User: How does a binder grip a site made largely of small side chains, with threonine hydroxyls to satisfy and only modest hydrophobic patches to cover? The target is a GNAT family acetyltransferase from Paenibacillaceae, and the design is a 73-residue minibinder.

Target: MNIFHEIPSTKEYIDLRHRADLRTGTVTDAATALANSLFCVTLRDELSGLIGMGRIIGDGGCYYQIVDVIVNSDSQDHGSGGMVMRELVGYLDQHASETAEVLVISDLTGLKLYQEYGFKLVYPDFYGMVRKP

Starting binder: MSEEEYKELVKENLASIGAPVHTFESEEDAREFIREVAKEEPAALFLVEFEGKLFALIIEADGSVDVFFLADR

This is the structural model for those sequences.
């Protein structure tokens, strides 16, 4: 299993999200999303191809967000989430100013991983909110 | 998914957005257009036609180009 600083192909990205039971949108949306990444890491297996990833989006100045941290449960048992997070935080440490806002939205299963890398819940001082169409 | 299944998703997306067809007299003219798009427009998804053949193209984030033959026209 190897980690790379690269953006996967649109097909690989869609396939990975499908395997993770995540919504993928259209091919156009996926291609646009990937092309607008500030940074992306991939985990690749020689036999299986793309098996994990993580991305950073943002304006490159004031706001950064970690999205698409995708590792399967087998890879999580081998510390794959930590491998992805180490590279993402390494990028943030190198490129994000001390005053930048760095955000992630996590479900319960990812919470401990992000907290290990210094992310803190903002509740109850602030509230995360979503708008659904 | 298979390459054929992916090609079908690409076709559906192009149809849903009403993608315009860029028509050229020759393969060389079409290739020059594609090179220019690849330099300027990451994530572009579009149609190209020349010499009676229709293709769908995707410009990947790394600048590489995926090409799908769709039909003779």
């Amino acid at each position: 299993m190897n980690i790379f600083h690269e953006i996967p192909s649109t097909k690989e990205y869609i396939d990975l999200r499908h395997r993770a039971d995540l919504r993928t949108g259209t091919v156009t949306d996926a291609a646009t999303a990937l092309a607008n990444s500030l940074f992306c890491v991939t985990l690749r297996d020689e036999l299986s191809g793309l098996i994990g990833m993580g991305r950073i989006i943002g304006d490159g100045g004031c706001y950064y967000q970690i999205v698409d941290v995708i590792v399967n449960s087998d890879s999580q048992d081998h510390g794959s989430g930590g491998m992805v997070m180490r590279e993402l935080v390494g990028y943030l440490d190198q490129h994000a100013s001390e005053t930048a806002e760095v955000l992630v939205i996590s479900d319960l299963t990812g919470l401990k991983l992000y907290q290990e890398y210094g992310f803190k819940l903002v509740y109850p001082d602030f509230y995360g909110m979503v708008r659904k169409p | 998914m298979s390459e054929e299944e992916y090609k079908e998703l690409v076709k559906e997306n192009l149809a849903s957005i009403g993608a315009p067809v860029h028509t050229f007299e020759s393969e060389e003219d079409a290739r020059e257009f594609i090179r220019e798009v690849a330099k300027e427009e990451p994530a572009a998804l579009f149609l190209v036609e020349f010499e009676g053949k229709l293709f769908a193209l995707i410009i990947e984030a790394d600048g590489s180009v995926d090409v799908f033959f769709l039909a003779d026209r």

Advisor: It pairs hydrogen bonds with close packing. The binder's first helix lies against target Lys11 and Thr26 to Thr28, while its strands and loops reach target Ile7, Ser9, Thr10, Ala31, Thr32 and Ala35. All structures and outcomes here are computed predictions, and none has been confirmed by experiment.

User: Binder Ala38, in helix 2, and Phe50, in strand 2, make no steady contact with the target. Does A38L with F50Y improve predicted binding, or is it a liability?

Advisor: It's a severe liability, leaving no reliable bound pose. Lost contacts don't explain it, though either larger side chain might disturb the binder's fold. The starting design remains the running best.

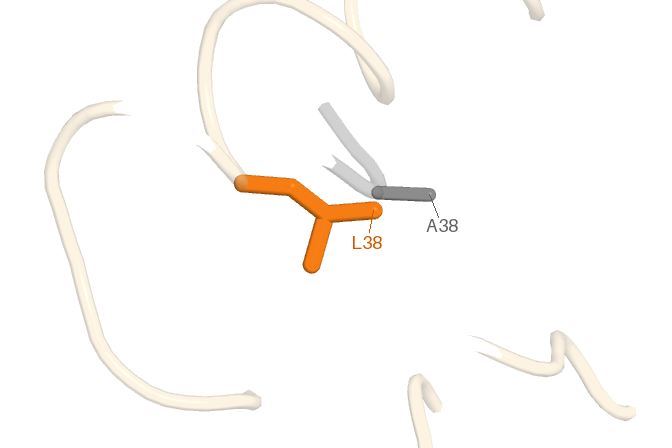
A38L, with no target residue near enough to draw; close-ups show the old side chain in gray, the new one in orange and target residues in blue. Only one of the repeated predictions is pictured each time, with dashes for its possible hydrogen bonds; the description keeps to bonds found in a majority of the models.

User: Binder Leu9, in helix 1, only grazes target Val27. Is predicted binding impaired by L9Y?

Advisor: Yes, badly. The binder can't be placed with confidence, perhaps because a bulky phenol doesn't fit at this edge of the interface.

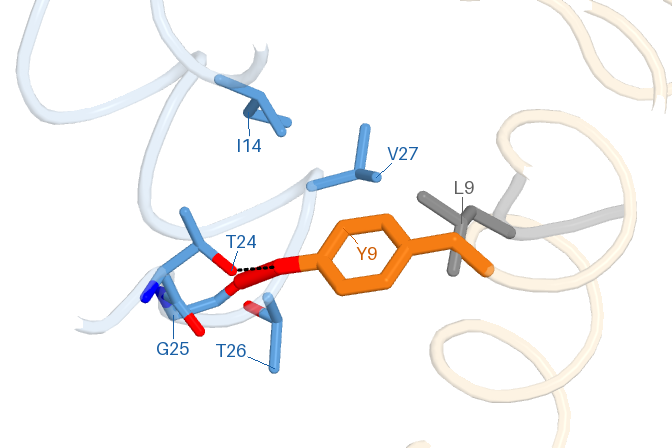
L9Y beside target Ile14 and Thr24 to Val27.

User: Binder Glu3, early in helix 1, rests against target Lys11. Say we engineer in E3Y. Gain, loss, or no real change in predicted binding?

Advisor: A large loss, with no dependable pose. Tyrosine removes a negative charge near the lysine and the helix's amino end, both plausible places for an acid to help.

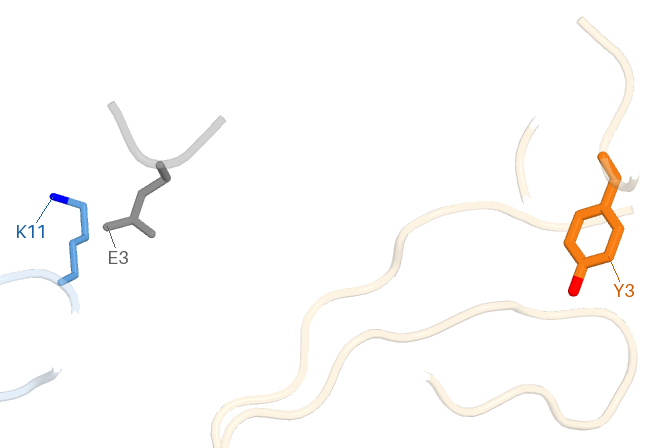
E3Y near target Lys11, with the mutant laid onto the earlier pose.

User: Binder Asn13, in helix 1, touches target Thr26 and hydrogen-bonds to the backbone of Val27 and Thr28 and to the Thr28 side chain. Is N13Q a predicted improvement or a liability?

Advisor: A major liability, and no convincing complex forms. Glutamine keeps the amide, but its extra methylene probably carries that group past its partners.

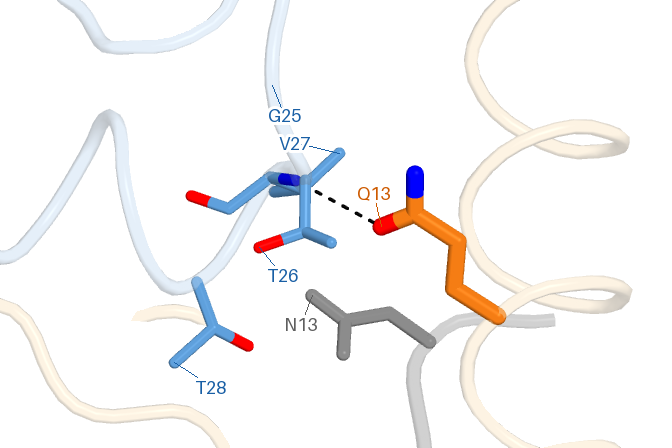
N13Q beside target Gly25 to Thr28.

User: Is modelled binding impaired if that same hydrogen-bonding asparagine is replaced through N13H?

Advisor: Not at all; it's enhanced, and this mutant becomes the running best. His13 keeps a hydrogen bond to target Thr28 and lies against Thr26, Val27 and Thr28, while binder Leu9 settles onto Val27. The broader packing may outweigh the lost backbone bonds.

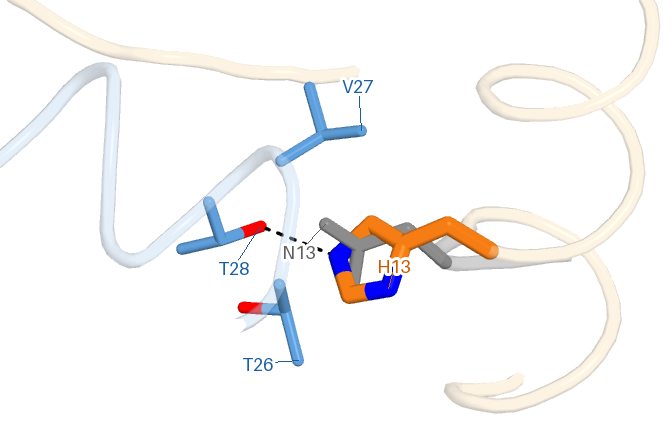
N13H beside target Thr26, Val27 and Thr28.

User: Binder Val10, in helix 1, sits against target Val27, and binder Ile58, in strand 3, brushes target Thr10 and Val27. Say we introduce V10M and I58V. Predicted gain, loss, or no real change?

Advisor: A large loss, without a trustworthy pose. Methionine may crowd target Val27, or the smaller valine may leave a gap, but the two effects can't be separated.

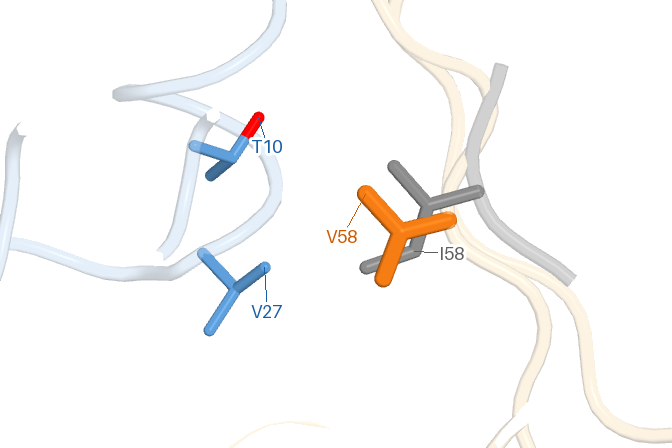
I58V near target Thr10 and Val27.

User: Binder Ala43, in strand 2, touches target Ala31 and Thr32. Its neighbor Ala44 and helix 2's Lys39 have no steady target contact. Do K39R, A43G and A44S together improve predicted binding, or are they a liability?

Advisor: They improve it, and all three join the running best. The Gly43 backbone hydrogen-bonds to target Thr32, although binder His13 loses its packing against Val27. Arg39 and Ser44 still make no steady contact. Dropping the methyl may let the strand approach more closely, but no single substitution can take the credit.

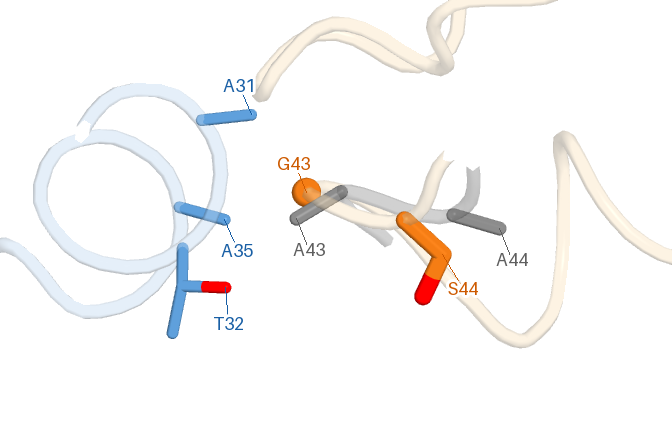
A43G and A44S beside target Ala31, Thr32 and Ala35.

User: Binder Ser2, in the opening loop, skims target Lys11, which binder Glu3 also contacts. Binder Leu45, in strand 2, covers target Val27 and Thr28. Is predicted binding impaired by S2D, E3S and L45I?

Advisor: Yes, heavily, and the binder's placement becomes uncertain. Isoleucine branches closer to the backbone and may fit the patch poorly, or serine may fall short of the lysine. Asp2 could also contribute.

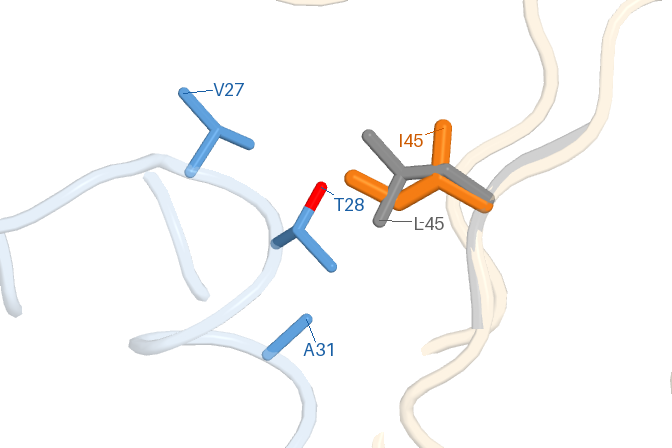
L45I beside target Val27, Thr28 and Ala31.

User: Binder Glu3 meets target Lys11, while binder His13 touches target Thr26 and bonds to Thr28. Say we make E3K and H13Q. Gain, loss, or no real change in the prediction?

Advisor: A large loss, with no credible pose. Both are suspects: lysine brings a positive charge toward target Lys11, and glutamine at 13 also fares badly on its own.

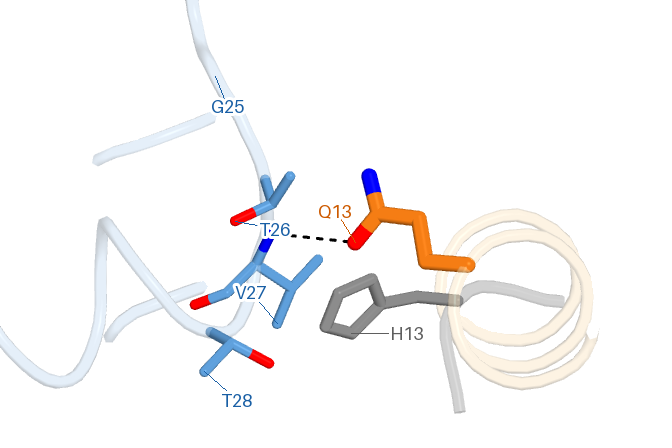
H13Q beside target Gly25 to Thr28.

User: Binder Glu60, in strand 3, touches target Ser9 and Thr10 and hydrogen-bonds to Thr10's backbone and side chain. Binder Ala61, in the next loop, nestles against target Ile7 and Ala35. Does E60D with A61F improve modelled binding, or is it a liability?

Advisor: It's a serious liability, giving no well-defined complex. Aspartate may be too short to reach the threonine, and phenylalanine too large for the alanine's niche.

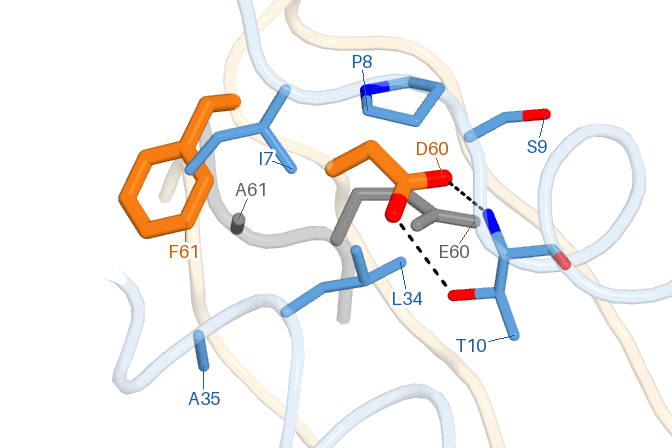
E60D and A61F near target Ile7 to Thr10, Leu34 and Ala35.

User: Binder Ile17, in helix 1, has no steady partner on the target. Is predicted binding impaired by I17E?

Advisor: Yes, impaired, so the running best keeps isoleucine. Glu17 touches and hydrogen-bonds to target Thr28, but binder His13 loses its hold on that residue and bonds to the Val27 backbone instead. The two side chains seem to compete for one threonine.

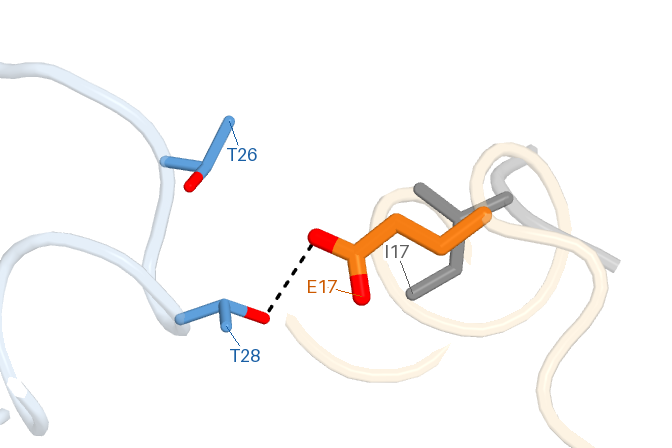
I17E near target Thr26 and Thr28.

User: Binder Leu9 leans on target Val27, and binder Glu60 bonds to target Thr10. Say we build in L9V and E60Y. Predicted gain, loss, or no real change?

Advisor: A large loss, and no reliable pose emerges. Valine has less reach than leucine, and tyrosine probably can't reproduce the carboxylate's hydrogen bonds. Either could be responsible.

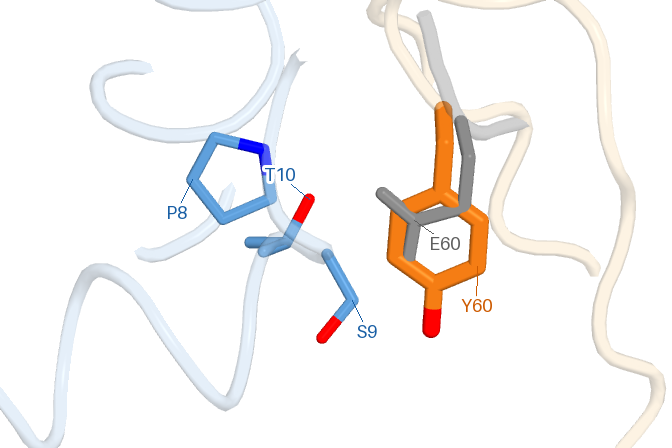
E60Y near target Pro8, Ser9 and Thr10, with the mutant laid onto the earlier pose.

User: Binder His13 contacts target Thr26 and Thr28, while binder Ile17 remains unengaged. Does H13S with I17E improve predicted binding, or is it a liability?

Advisor: It improves it, and both enter the running best. Ser13 touches target Val27 and hydrogen-bonds to the backbone of Val27 and Thr28 and to the Thr28 side chain. Glu17 also touches and bonds to Thr28. Binder Met1 gains packing against target Ile14, as does binder Tyr6 against Val27, while binder Leu9 and Glu60 lose theirs against Val27 and Thr10, respectively.

The same glutamate is harmful beside histidine, so its value depends on position 13. A small serine probably leaves room for both residues to engage the threonine.

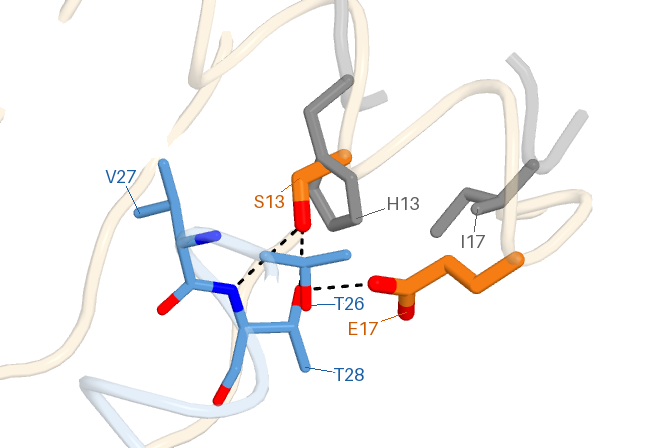
H13S and I17E beside target Thr26, Val27 and Thr28.

User: Binder Leu45 lies across target Val27 and Thr28. Is computed binding impaired by L45W?

Advisor: Yes, severely. Trp45 contacts only Thr28, binder Ser13 loses its packing and backbone bond with target Val27, and binder Met1 no longer rests on target Ile14. Binder Glu17 also ends up near target Asp29, a like charge. The large indole appears to push the interface out of register.

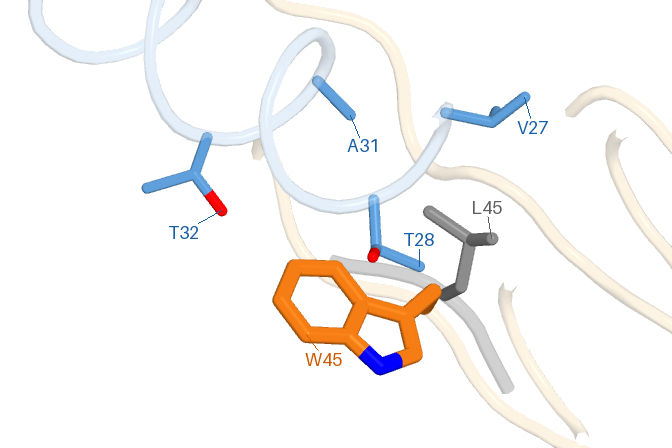
L45W beside target Val27, Thr28, Ala31 and Thr32.

User: Binder Val10 meets target Val27, and binder Glu17 bonds to target Thr28. Say we engineer in V10N and E17K. Gain, loss, or no real change in predicted binding?

Advisor: A large loss, with the pose left in doubt. Asparagine puts a polar amide at a hydrophobic contact, and lysine can't accept a hydrogen bond as glutamate can. Any attraction to target Asp29 seems insufficient to compensate.

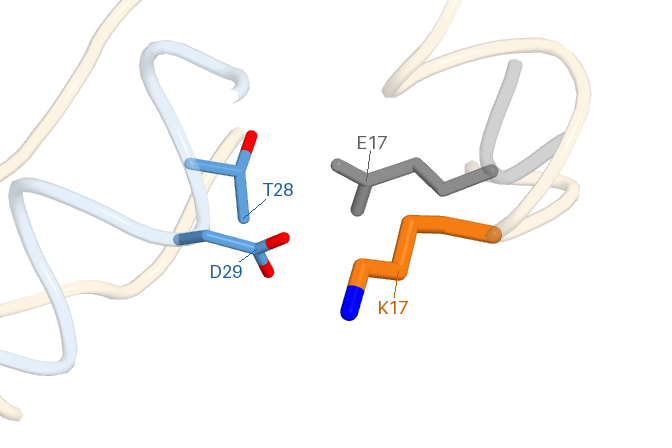
E17K near target Thr28 and Asp29.

User: Binder Tyr6, in helix 1, spans target Lys11 and Val27 and hydrogen-bonds to the Lys11 backbone. Binder Glu17 and Glu60 bond to target Thr28 and Thr10, respectively. Are Y6L, E17L and E60F together a predicted improvement or a liability?

Advisor: A major liability, with no dependable bound arrangement. Each replaces a hydrogen-bonding side chain with a hydrocarbon, likely leaving polar target groups unsatisfied, though the individual costs are unclear.

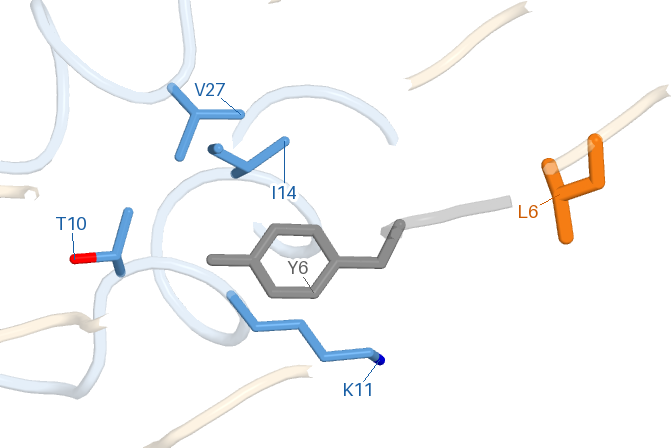
Y6L near target Thr10, Lys11, Ile14 and Val27, with the mutant laid onto the earlier pose.

User: Binder Glu17 both touches and bonds to target Thr28. Is predicted binding impaired by E17L alone?

Advisor: Yes, impaired, though less than in the triple mutant. Leu17 only brushes the threonine and can't hydrogen-bond to it, suggesting that the glutamate's polar contact is useful when serine occupies position 13.

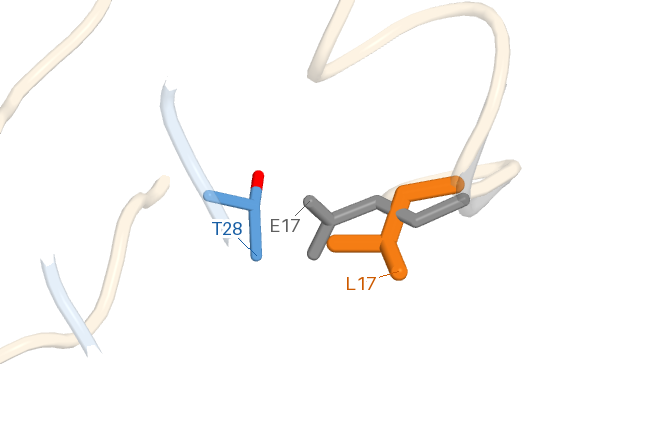
E17L beside target Thr28.

User: Which design comes out best overall?

Advisor: The one carrying H13S and I17E on top of K39R, A43G and A44S, so that the original Asn13 ends as serine. Its predicted binding is far better than the starting design's, and its interface is modelled with confidence.

Final binder: MSEEEYKELVKESLASEGAPVHTFESEEDAREFIREVAREEPGSLFLVEFEGKLFALIIEADGSVDVFFLADR

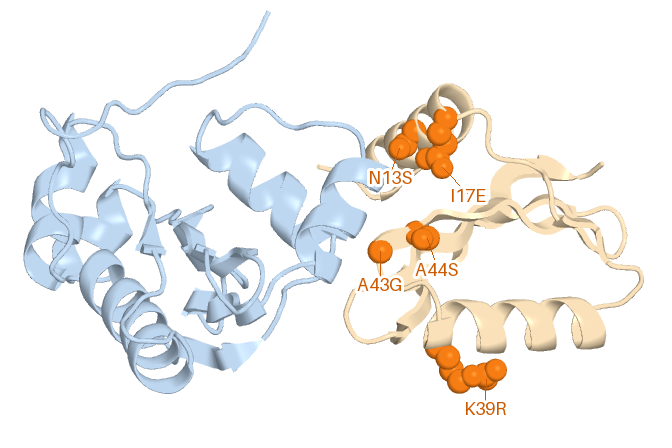
The whole final complex, with the target in pale blue, the binder in pale orange and side chains that differ from the start as orange spheres.

User: What does this target want from a binder?

Advisor: The predictions favor a snug hydrophobic rim around target Val27, supplied by binder Tyr6, Val10 and Leu45, beside well-placed hydrogen bonds to target Thr28. Those bonds come from a small Ser13, which also reaches the target backbone, paired with a longer Glu17.

Elsewhere, the favored binder offers Glu60's carboxylate to target Thr10, Gly43's backbone to target Thr32, and a small Ala61 to target Ile7 and Ala35. Binder Glu3 and Tyr6 engage target Lys11, while binder Met1 covers target Ile14 and bonds through its backbone to Lys11 and Asp15. The preferences at binder positions 6, 10, 43, 60 and 61 are less certain, since they rest on combined substitutions.

The predictions disfavor large aromatics at binder positions 3, 9 and 45, glutamine at 13, Glu17 beside His13, and leucine in place of Glu17 beside Ser13. On this surface, they favor matching each side chain's length to its partner and choosing residues together when they share one.